# Fitting a nanobody to a Halosolutus Lrp/AsnC regulator

A surface that mixes acidic side chains with small hydrophobic ones poses an awkward chemical problem. Covering hydrocarbon is generally favorable, but stripping water from a nearby carboxylate or exposed backbone is costly. The site considered here, on an Lrp/AsnC family transcriptional regulator from Halosolutus, presented that mixture across helices and loops.

The target sequence, possibly one domain of the protein, was: MGDSDTIDRELLLAVLDESQPATVPDLAASLDAHPMTVERHCERLQRSGEIRQCTGGAYTLSEGVRTDRTAAD

The starting binder, a nanobody (VHH), was: QVKLEESGGGLVQAGGSLRLSCAASGRTSSISQMGWFRQTPGKERELVAAILIRSGFTHYADSVKGRFTISRDNAKSTVYLQMNSLKPEDTAVYYCAAKDFDSSVTYWGPGTQVTVSS

Modelled complex:
């Protein structure tokens, strides 16, 4: 299936754009998603270069890879 | 195990409005997130709007913010996309998507065409 088209990926990237840096627990709460699922997606997105991990284990968007973003109102 | 059915697409003049509906049926109790994506030929699907089912928190693409509103029916696993001030660049096939909290599986609807004429 098209893993790059999942709602999880797009929401995770959008939440990071709004609130980075964010830890797995922060993201899980924001996404209403299981922490293990969020961690797996973060590892995948880090491997693909879309996010990176900062000191302290929080994640941020990688620069120059993807800039599509949304803002909740 | 979950089926999604979109409705409400069609042809509309620029500046007009449409309301899309997405009904989820089947094993919906673990659906935690729903949203709308759109796709034009030759491009990847892009997120338009998403909603967290339990909290009602919403998120929008910059290109539609202020014009589109995602909402849910409290009684059902149904979400809506109210699209106002439509522009020709909103022309696309709109897909409903739903995410299962437990399995991480994403379900997709068959899509509904929205065409905005100038």
């Amino acid at each position: 299936m098209g893993d790059s088209d999942t709602i999880d990926r797009e929401l995770l990237l959008a939440v990071l754009d709004e609130s980075q840096p964010a830890t797995v627990p922060d993201l899980a709460a924001s996404l209403d998603a299981h922490p293990m699922t969020v961690e797996r997606h973060c590892e995948r997105l880090q491997r693909s270069g879309e996010i990176r991990q900062c000191t302290g284990g929080a994640y941020t968007l990688s620069e120059g890879v993807r800039t599509d973003r949304t803002a909740a109102d | 195990q979950v089926k999604l059915e979109e409705s409400g697409g069609g042809l509309v003049q620029a500046g007009g409005s449409l309301r899309l509906s997405c009904a989820a049926s089947g094993r919906t109790s673990s659906i935690s997130q729903m949203g709308w994506f759109r796709q034009t030929p030759g491009k990847e699907r892009e997120l338009v709007a998403a909603i967290l089912i339990r909290s009602g928190f919403t998120h929008y693409a910059d290109s539609v913010k202020g014009r589109f509103t995602i909402s849910r029916d409290n009684a059902k696993s149904t979400v809506y996309l109210q699209m106002n001030s439509l522009k020709p660049e909103d022309t696309a096939v709109y897909y409903c998507a739903a995410k299962d909290f437990d399995s991480s599986v994403t379900y997709w609807g068959p899509g509904t065409q929205v065409t905005v004429s100038s």

Residues are numbered sequentially along each chain, not by an antibody scheme. All structures and changes in binding were predicted, and none was measured. Each mutant was made from the best design so far, the incumbent, and compared with it.

## Mutant 1: A50S

The edit added a hydroxyl to binder Ala50 in CDR2. The starting design had no reliable placement on the target, so the alanine's partners were unknown. Computed binding went down. The mutant could not be placed with confidence either, leaving no contacts to explain the loss.

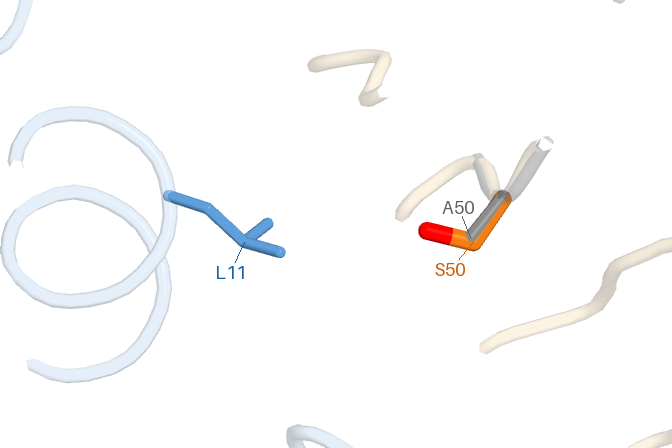
A50S is shown near target Leu11, with the old binder laid onto the new pose, the old side chain gray, the new one orange and the target blue. Dashes in these pictures mark polar contacts in a single prediction; only those that persist from model to model count as bonds in the text.

## Mutant 2: S32D + G35Q + S104E

These edits put acids at binder positions 32 (CDR1) and 104 (CDR3), and gave Gly35 (CDR1) a side chain. None of the old residues had assignable contacts. The calculation disfavored the combination, and the pose stayed uncertain. Extra negative charge may suit an acidic target poorly, but no single edit could be blamed.

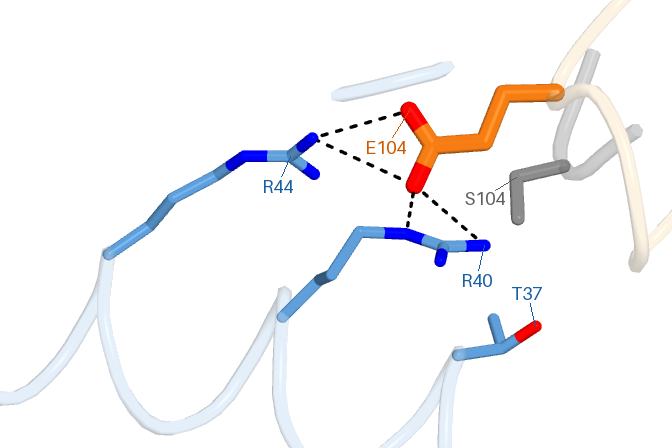
S104E is shown with target Thr37, Arg40 and Arg44.

## Mutant 3: A50K + F57V + S104I

In the binder's CDR2, Ala50 became lysine and Phe57 became valine, while Ser104 in CDR3 became isoleucine. What the original residues touched was unresolved. Together the edits were predicted to diminish binding. Without a trustworthy pose, the effects of charge and shape could not be separated.

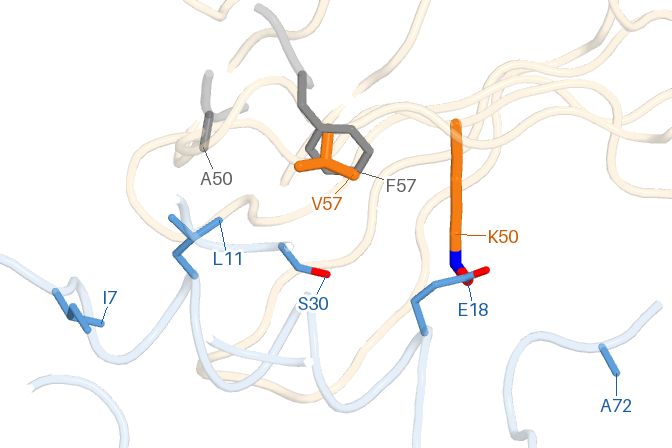
F57V and A50K appear with target Ile7, Leu11, Glu18, Ser30 and Ala72.

## Mutant 4: F101Y

Binder Phe101 in CDR3, with no established partners, gained a ring hydroxyl. Computed binding stayed about level, and the starting design remained the incumbent. Tyr101 did settle against the target loop of Asp32, Ala33 and His34, but describable contacts were not enough to make a better design.

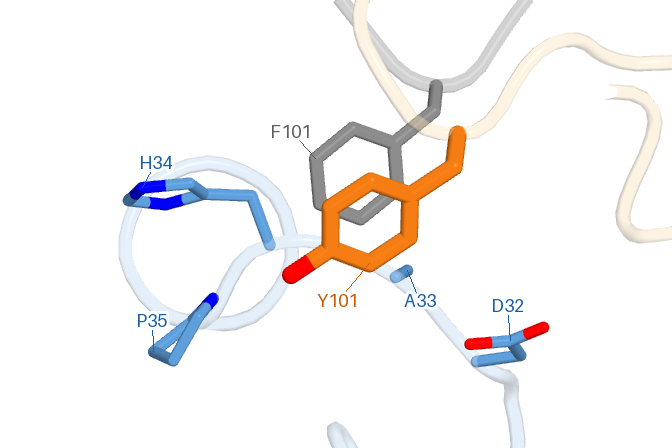
F101Y is shown beside target Asp32, Ala33, His34 and Pro35.

## Mutant 5: L52Y

A large aromatic side chain replaced binder Leu52 in CDR2, whose contacts were likewise undetermined. The mutant was disfavored by the calculation. No dependable arrangement of the two proteins emerged, so the cause remained unclear.

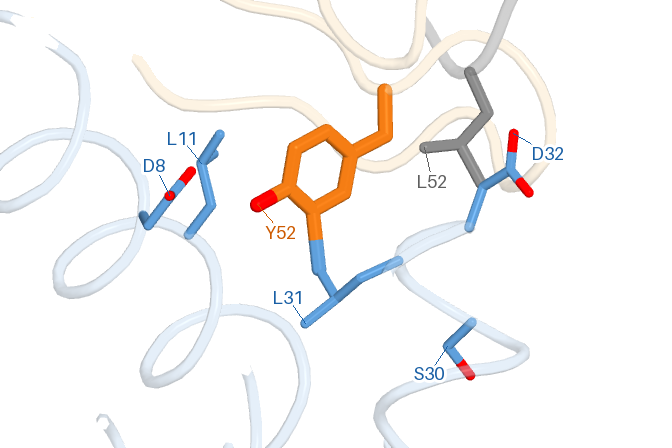
L52Y appears with target Asp8, Leu11, Ser30, Leu31 and Asp32.

## Mutant 6: Q33R

Binder Gln33 in CDR1, a neutral residue without known partners, became a longer, positively charged arginine. Computed binding went up sharply, and this mutant became the incumbent.

Arg33 formed a salt bridge with target Asp8, hydrogen-bonded to the backbone of target Asp32, and lay against target Asp8 and Leu11. Arginine probably suited this mixed surface because its guanidinium group can satisfy both a carboxylate and a backbone carbonyl, while its aliphatic stem covers a leucine.

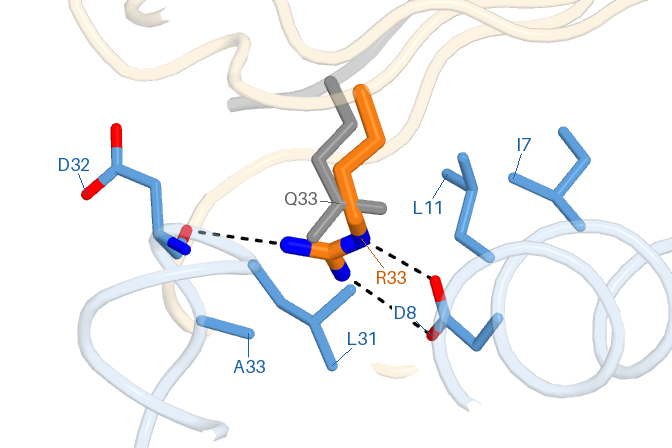
Q33R is shown among target Ile7, Asp8, Leu11, Leu31, Asp32 and Ala33.

## Mutant 7: V105T

Binder Val105 in CDR3, which made no persistent contact with the target, became threonine, similar in shape but more polar. The modelled interface was essentially unaffected, and the edit was not kept. Thr105 also stayed clear of the target, which likely explains why the polarity mattered little.

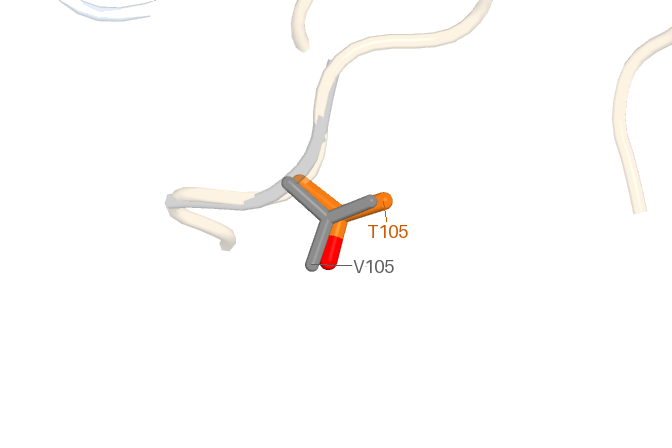
V105T is shown with no target residue close enough to be drawn.

## Mutant 8: S55N

Asparagine replaced binder Ser55, a CDR2 residue with no lasting target contact. The modelled interface deteriorated severely, so the incumbent stood.

Asn55 made a hydrogen bond to the backbone of target Ser30. Elsewhere, binder Ser32 lost its packing and hydrogen bond with target Asp32, and binder Phe101 lost its backbone-to-backbone hydrogen bond with target His34. Reaching the new partner may have pulled the binder out of register with this target loop.

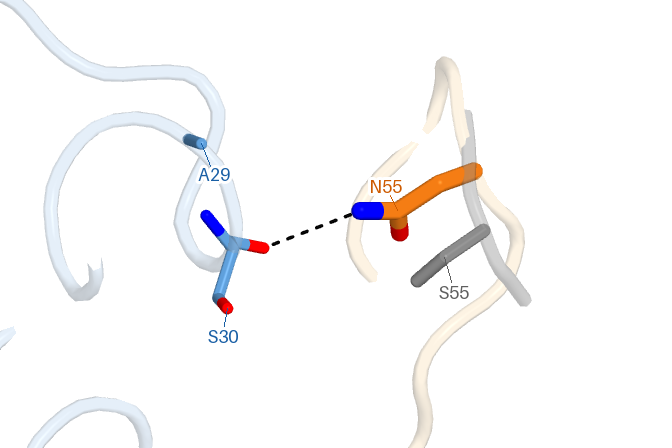
S55N appears beside target Ala29 and Ser30.

## Mutant 9: F57L

Binder Phe57 in CDR2 lay across target Leu11, Ala14, Val15 and Glu18, along one face of a helix. Exchanging it for leucine was predicted to boost binding, and the incumbent now carried Q33R + F57L.

Leu57 reached only target Ala14 and Val15. Binder Thr106 gained a hydrogen bond to target Ser4, while binder Phe37 left target Thr6 and binder His59 left target Glu10 and Ala14. The binder seems to have shifted its seating, but these contacts do not readily explain the gain.

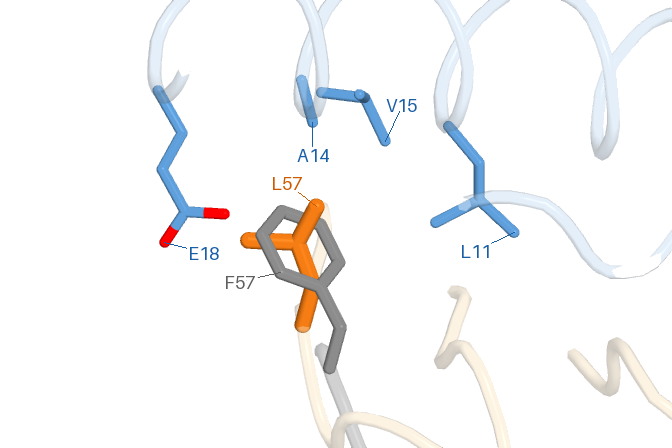
F57L is shown with target Leu11, Ala14, Val15 and Glu18.

## Mutant 10: S55N

Binder Ser55, still without a regular partner, again became asparagine, this time alongside Leu57. Computed binding went down steeply.

Asn55 again bonded to the backbone of target Ser30, and other gains included a salt bridge from binder Arg54 to target Asp32. However, binder Arg33 lost its contact with target Leu31 and its bond to the target Asp32 backbone, and binder Leu57 left target Ala14. As before, the new bond appeared to come at the expense of the existing grip on the loop.

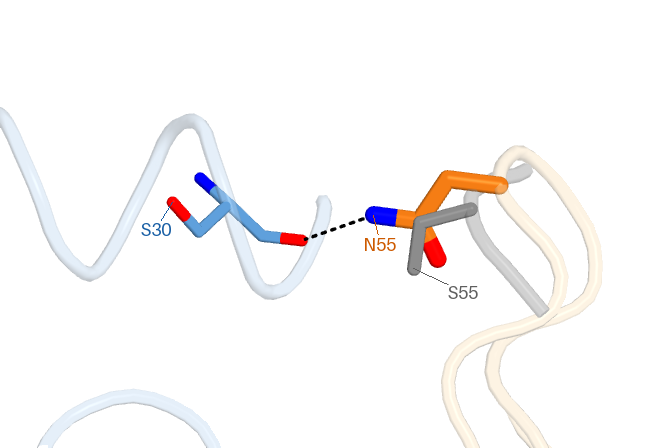
S55N is shown next to target Ser30.

## Mutant 11: L52V

Binder Leu52, which rested on target Leu11 and Leu31, was shortened to valine. The calculation showed no real preference, and the incumbent stayed. Val52 kept both partners, suggesting that a smaller hydrophobic group sufficed. Binder Arg33 gained contact with target Ala33 while binder Leu57 lost target Ala14 and Val15, changes that may have offset each other.

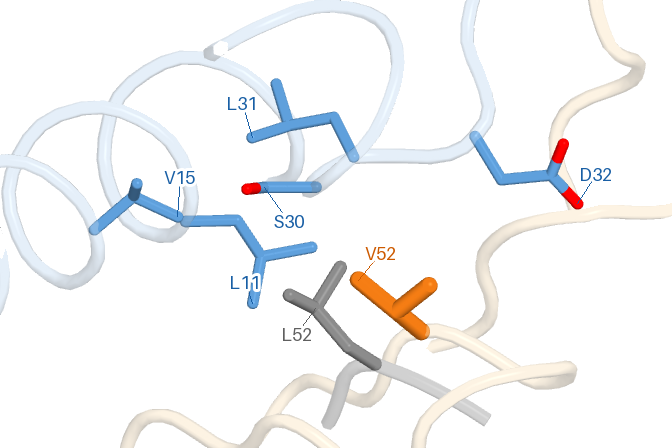
L52V appears with target Leu11, Val15, Ser30, Leu31 and Asp32.

## Mutant 12: R33P + I51L + F101I

These edits touched every CDR. Binder Arg33 had held target Asp8, Leu11, Leu31 and the Asp32 backbone, whereas binder Ile51 only grazed target Leu11. Binder Phe101 had lain along target Asp32, Ala33 and His34, pairing backbones with the last.

The calculation strongly disfavored the set, and the binder no longer had a reliable pose. Proline cannot supply arginine's salt bridge or hydrogen bond, making it a plausible culprit, although the other edits may have contributed.

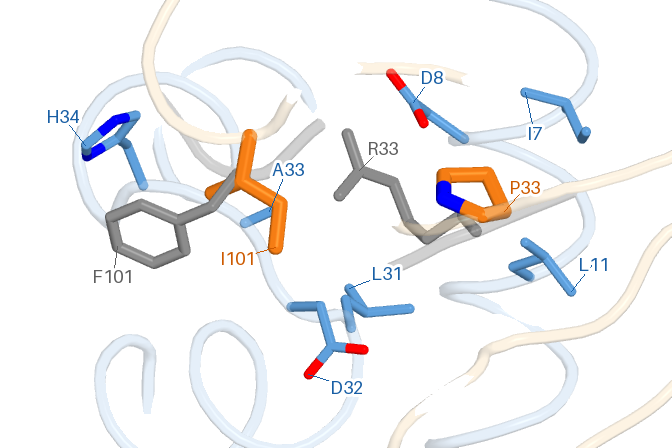
R33P and F101I are shown with target Ile7, Asp8, Leu11 and Leu31 through His34.

## Mutant 13: L52V + S55N + L57F

All three edits lay in the binder's CDR2. Leu52 had touched target Leu11 and Leu31, Ser55 had no stable partner, and Leu57 had touched target Ala14 and Val15. The modelled interface improved, giving a new incumbent with Q33R + L52V + S55N and the original Phe57 restored.

Val52 retained both target leucines, Asn55 bonded to the target Ser30 backbone, and Phe57 again spanned target Leu11, Ala14, Val15 and Glu18. Binder Arg33 gained target Ala33, binder His59 regained target Ala14, and binder Phe37 traded target Asp3 for Thr6. The salt bridge from binder Lys99 to target Asp8 disappeared, as did the bond from binder Thr106 to target Ser4.

This design differed from mutant 8 only by L52V, so an edit that had been neutral alone mattered greatly beside Asn55 and Phe57. Perhaps the shorter valine let Asn55 reach its partner without disturbing the other loop contacts.

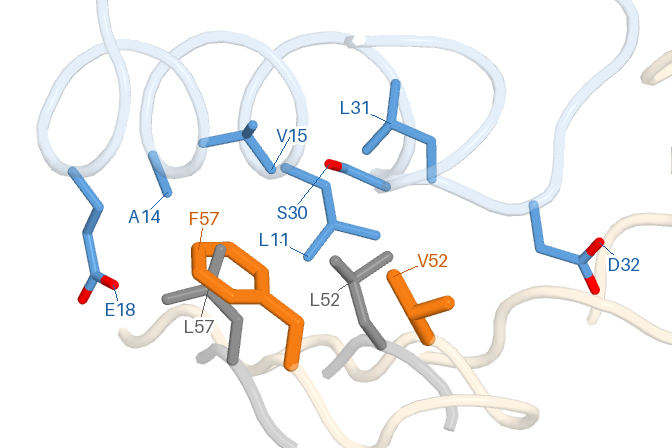
L57F and L52V appear with target Leu11, Ala14, Val15, Glu18 and Ser30 through Asp32.

## Mutant 14: R54Y

Binder Arg54 in CDR2, which leaned against target Asp32, became tyrosine. The edit was predicted to diminish binding greatly. Tyr54 still touched that aspartate, but binder Arg33 lost its packing against target Asp8. Removing a positive charge beside an acidic loop was probably costly, even though the incumbent showed no salt bridge there.

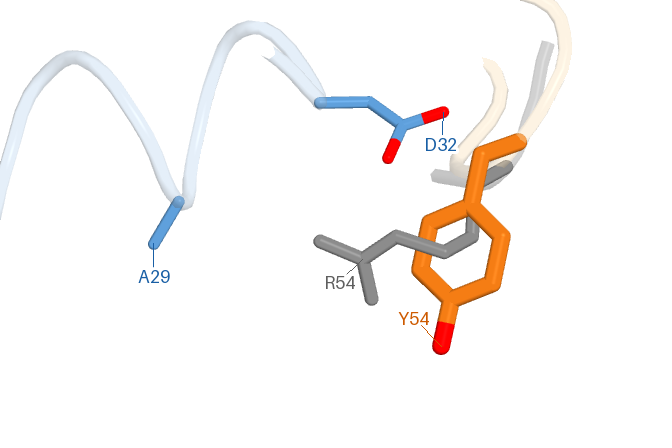
R54Y is shown with target Ala29 and Asp32.

## Mutant 15: A50V

Binder Ala50, now seen resting on target Leu11, was enlarged to valine. Computed binding went down. Val50 touched target Ile7 as well as Leu11, and binder Ser103 reached target Thr37, but binder Arg33 again lost its packing against target Asp8. The added bulk may have nudged the arginine, which shared target Leu11 with it.

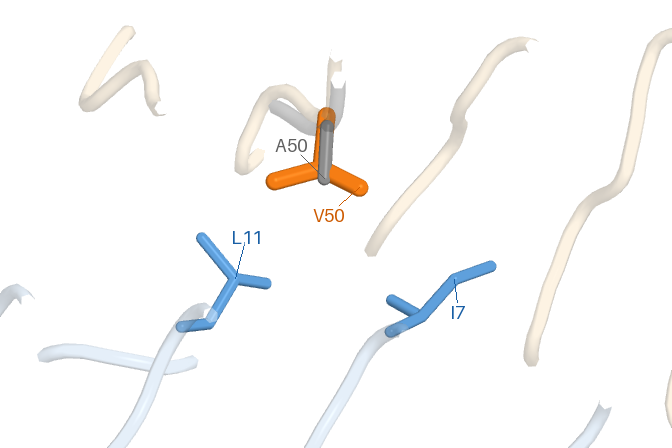
A50V appears beside target Ile7 and Leu11.

## Mutant 16: S103G

Binder Ser103 in CDR3, which hydrogen-bonded to target Asp8, lost its side chain. Predicted binding hardly moved, and serine was retained. Gly103 only brushed target Thr37. The lost bond was apparently dispensable, perhaps because target Asp8 already had a partner in binder Arg33.

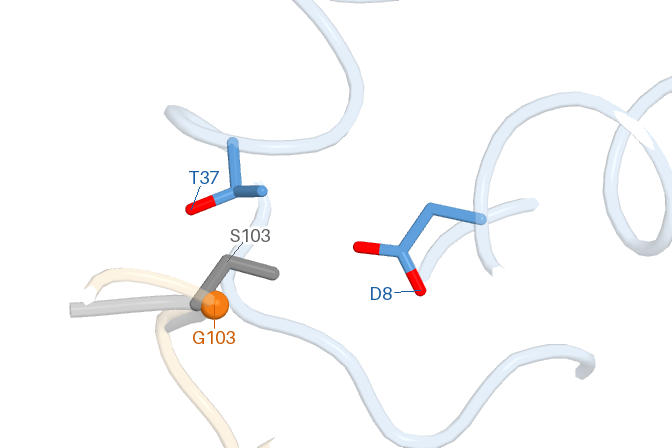
S103G is shown with target Asp8 and Thr37.

## Mutant 17: F57Y

A hydroxyl was added to binder Phe57, which covered target Leu11, Ala14, Val15 and Glu18. The modelled interface deteriorated.

Tyr57 hydrogen-bonded to the backbone of target Ala14 and Val15 and still packed against them and Glu18, but it lost Leu11. Binder Phe37 picked up target Asp3. A helical backbone is largely hydrogen-bonded already, so the new bonds may not have repaid the cost of burying a hydroxyl and giving up hydrophobic contact.

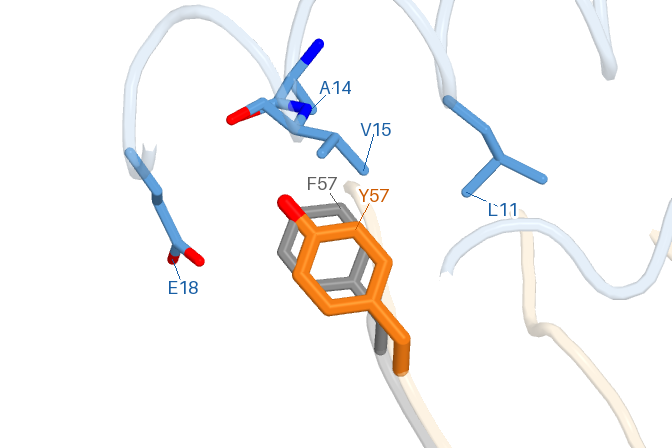
F57Y appears with target Leu11, Ala14, Val15 and Glu18.

## The best design

Mutant 13, carrying Q33R + L52V + S55N, was the best overall. It had a confidently modelled interface, and its computed binding was far better than that of the start.

Its sequence was: QVKLEESGGGLVQAGGSLRLSCAASGRTSSISRMGWFRQTPGKERELVAAIVIRNGFTHYADSVKGRFTISRDNAKSTVYLQMNSLKPEDTAVYYCAAKDFDSSVTYWGPGTQVTVSS

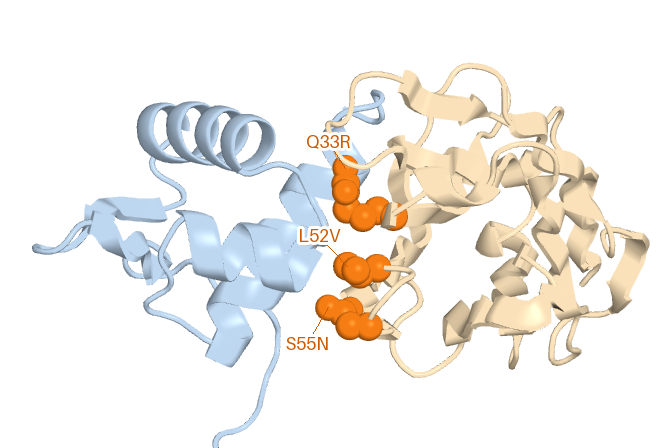
The whole final complex is shown with the target pale blue, the binder pale orange and the side chains of Q33R, L52V and S55N as orange spheres.

## What this target wants from a binder

Above all, the predictions favor arginine at binder position 33, where one side chain can engage target Asp8, Leu11 and the Asp32 backbone. They also favor arginine over tyrosine at binder position 54, beside target Asp32. Binder Ser32 and Phe101 hold the same target loop through packing and hydrogen bonds to its backbone.

Along the target helix, the predictions favor nonpolar binder residues of suitable size: alanine at 50, valine at 52 and phenylalanine at 57. Leucine at 57 was preferred when Leu52 and Ser55 were present, and asparagine at 55 was favored only together with Val52 and Phe57, so these positions are best judged as a group. Binder Phe37, Leu47, His59 and Lys99 extend the modelled interface but were never varied, while positions 103 and 105 tolerated the edits tried.

The predictions argue against a hydroxyl or extra bulk at binder position 50, tyrosine at 52, 54 or 57 and, more tentatively, added negative charge. They also give little reason to pursue a new hydrogen bond that loosens the hold on target Leu11 or on the loop around target Asp32.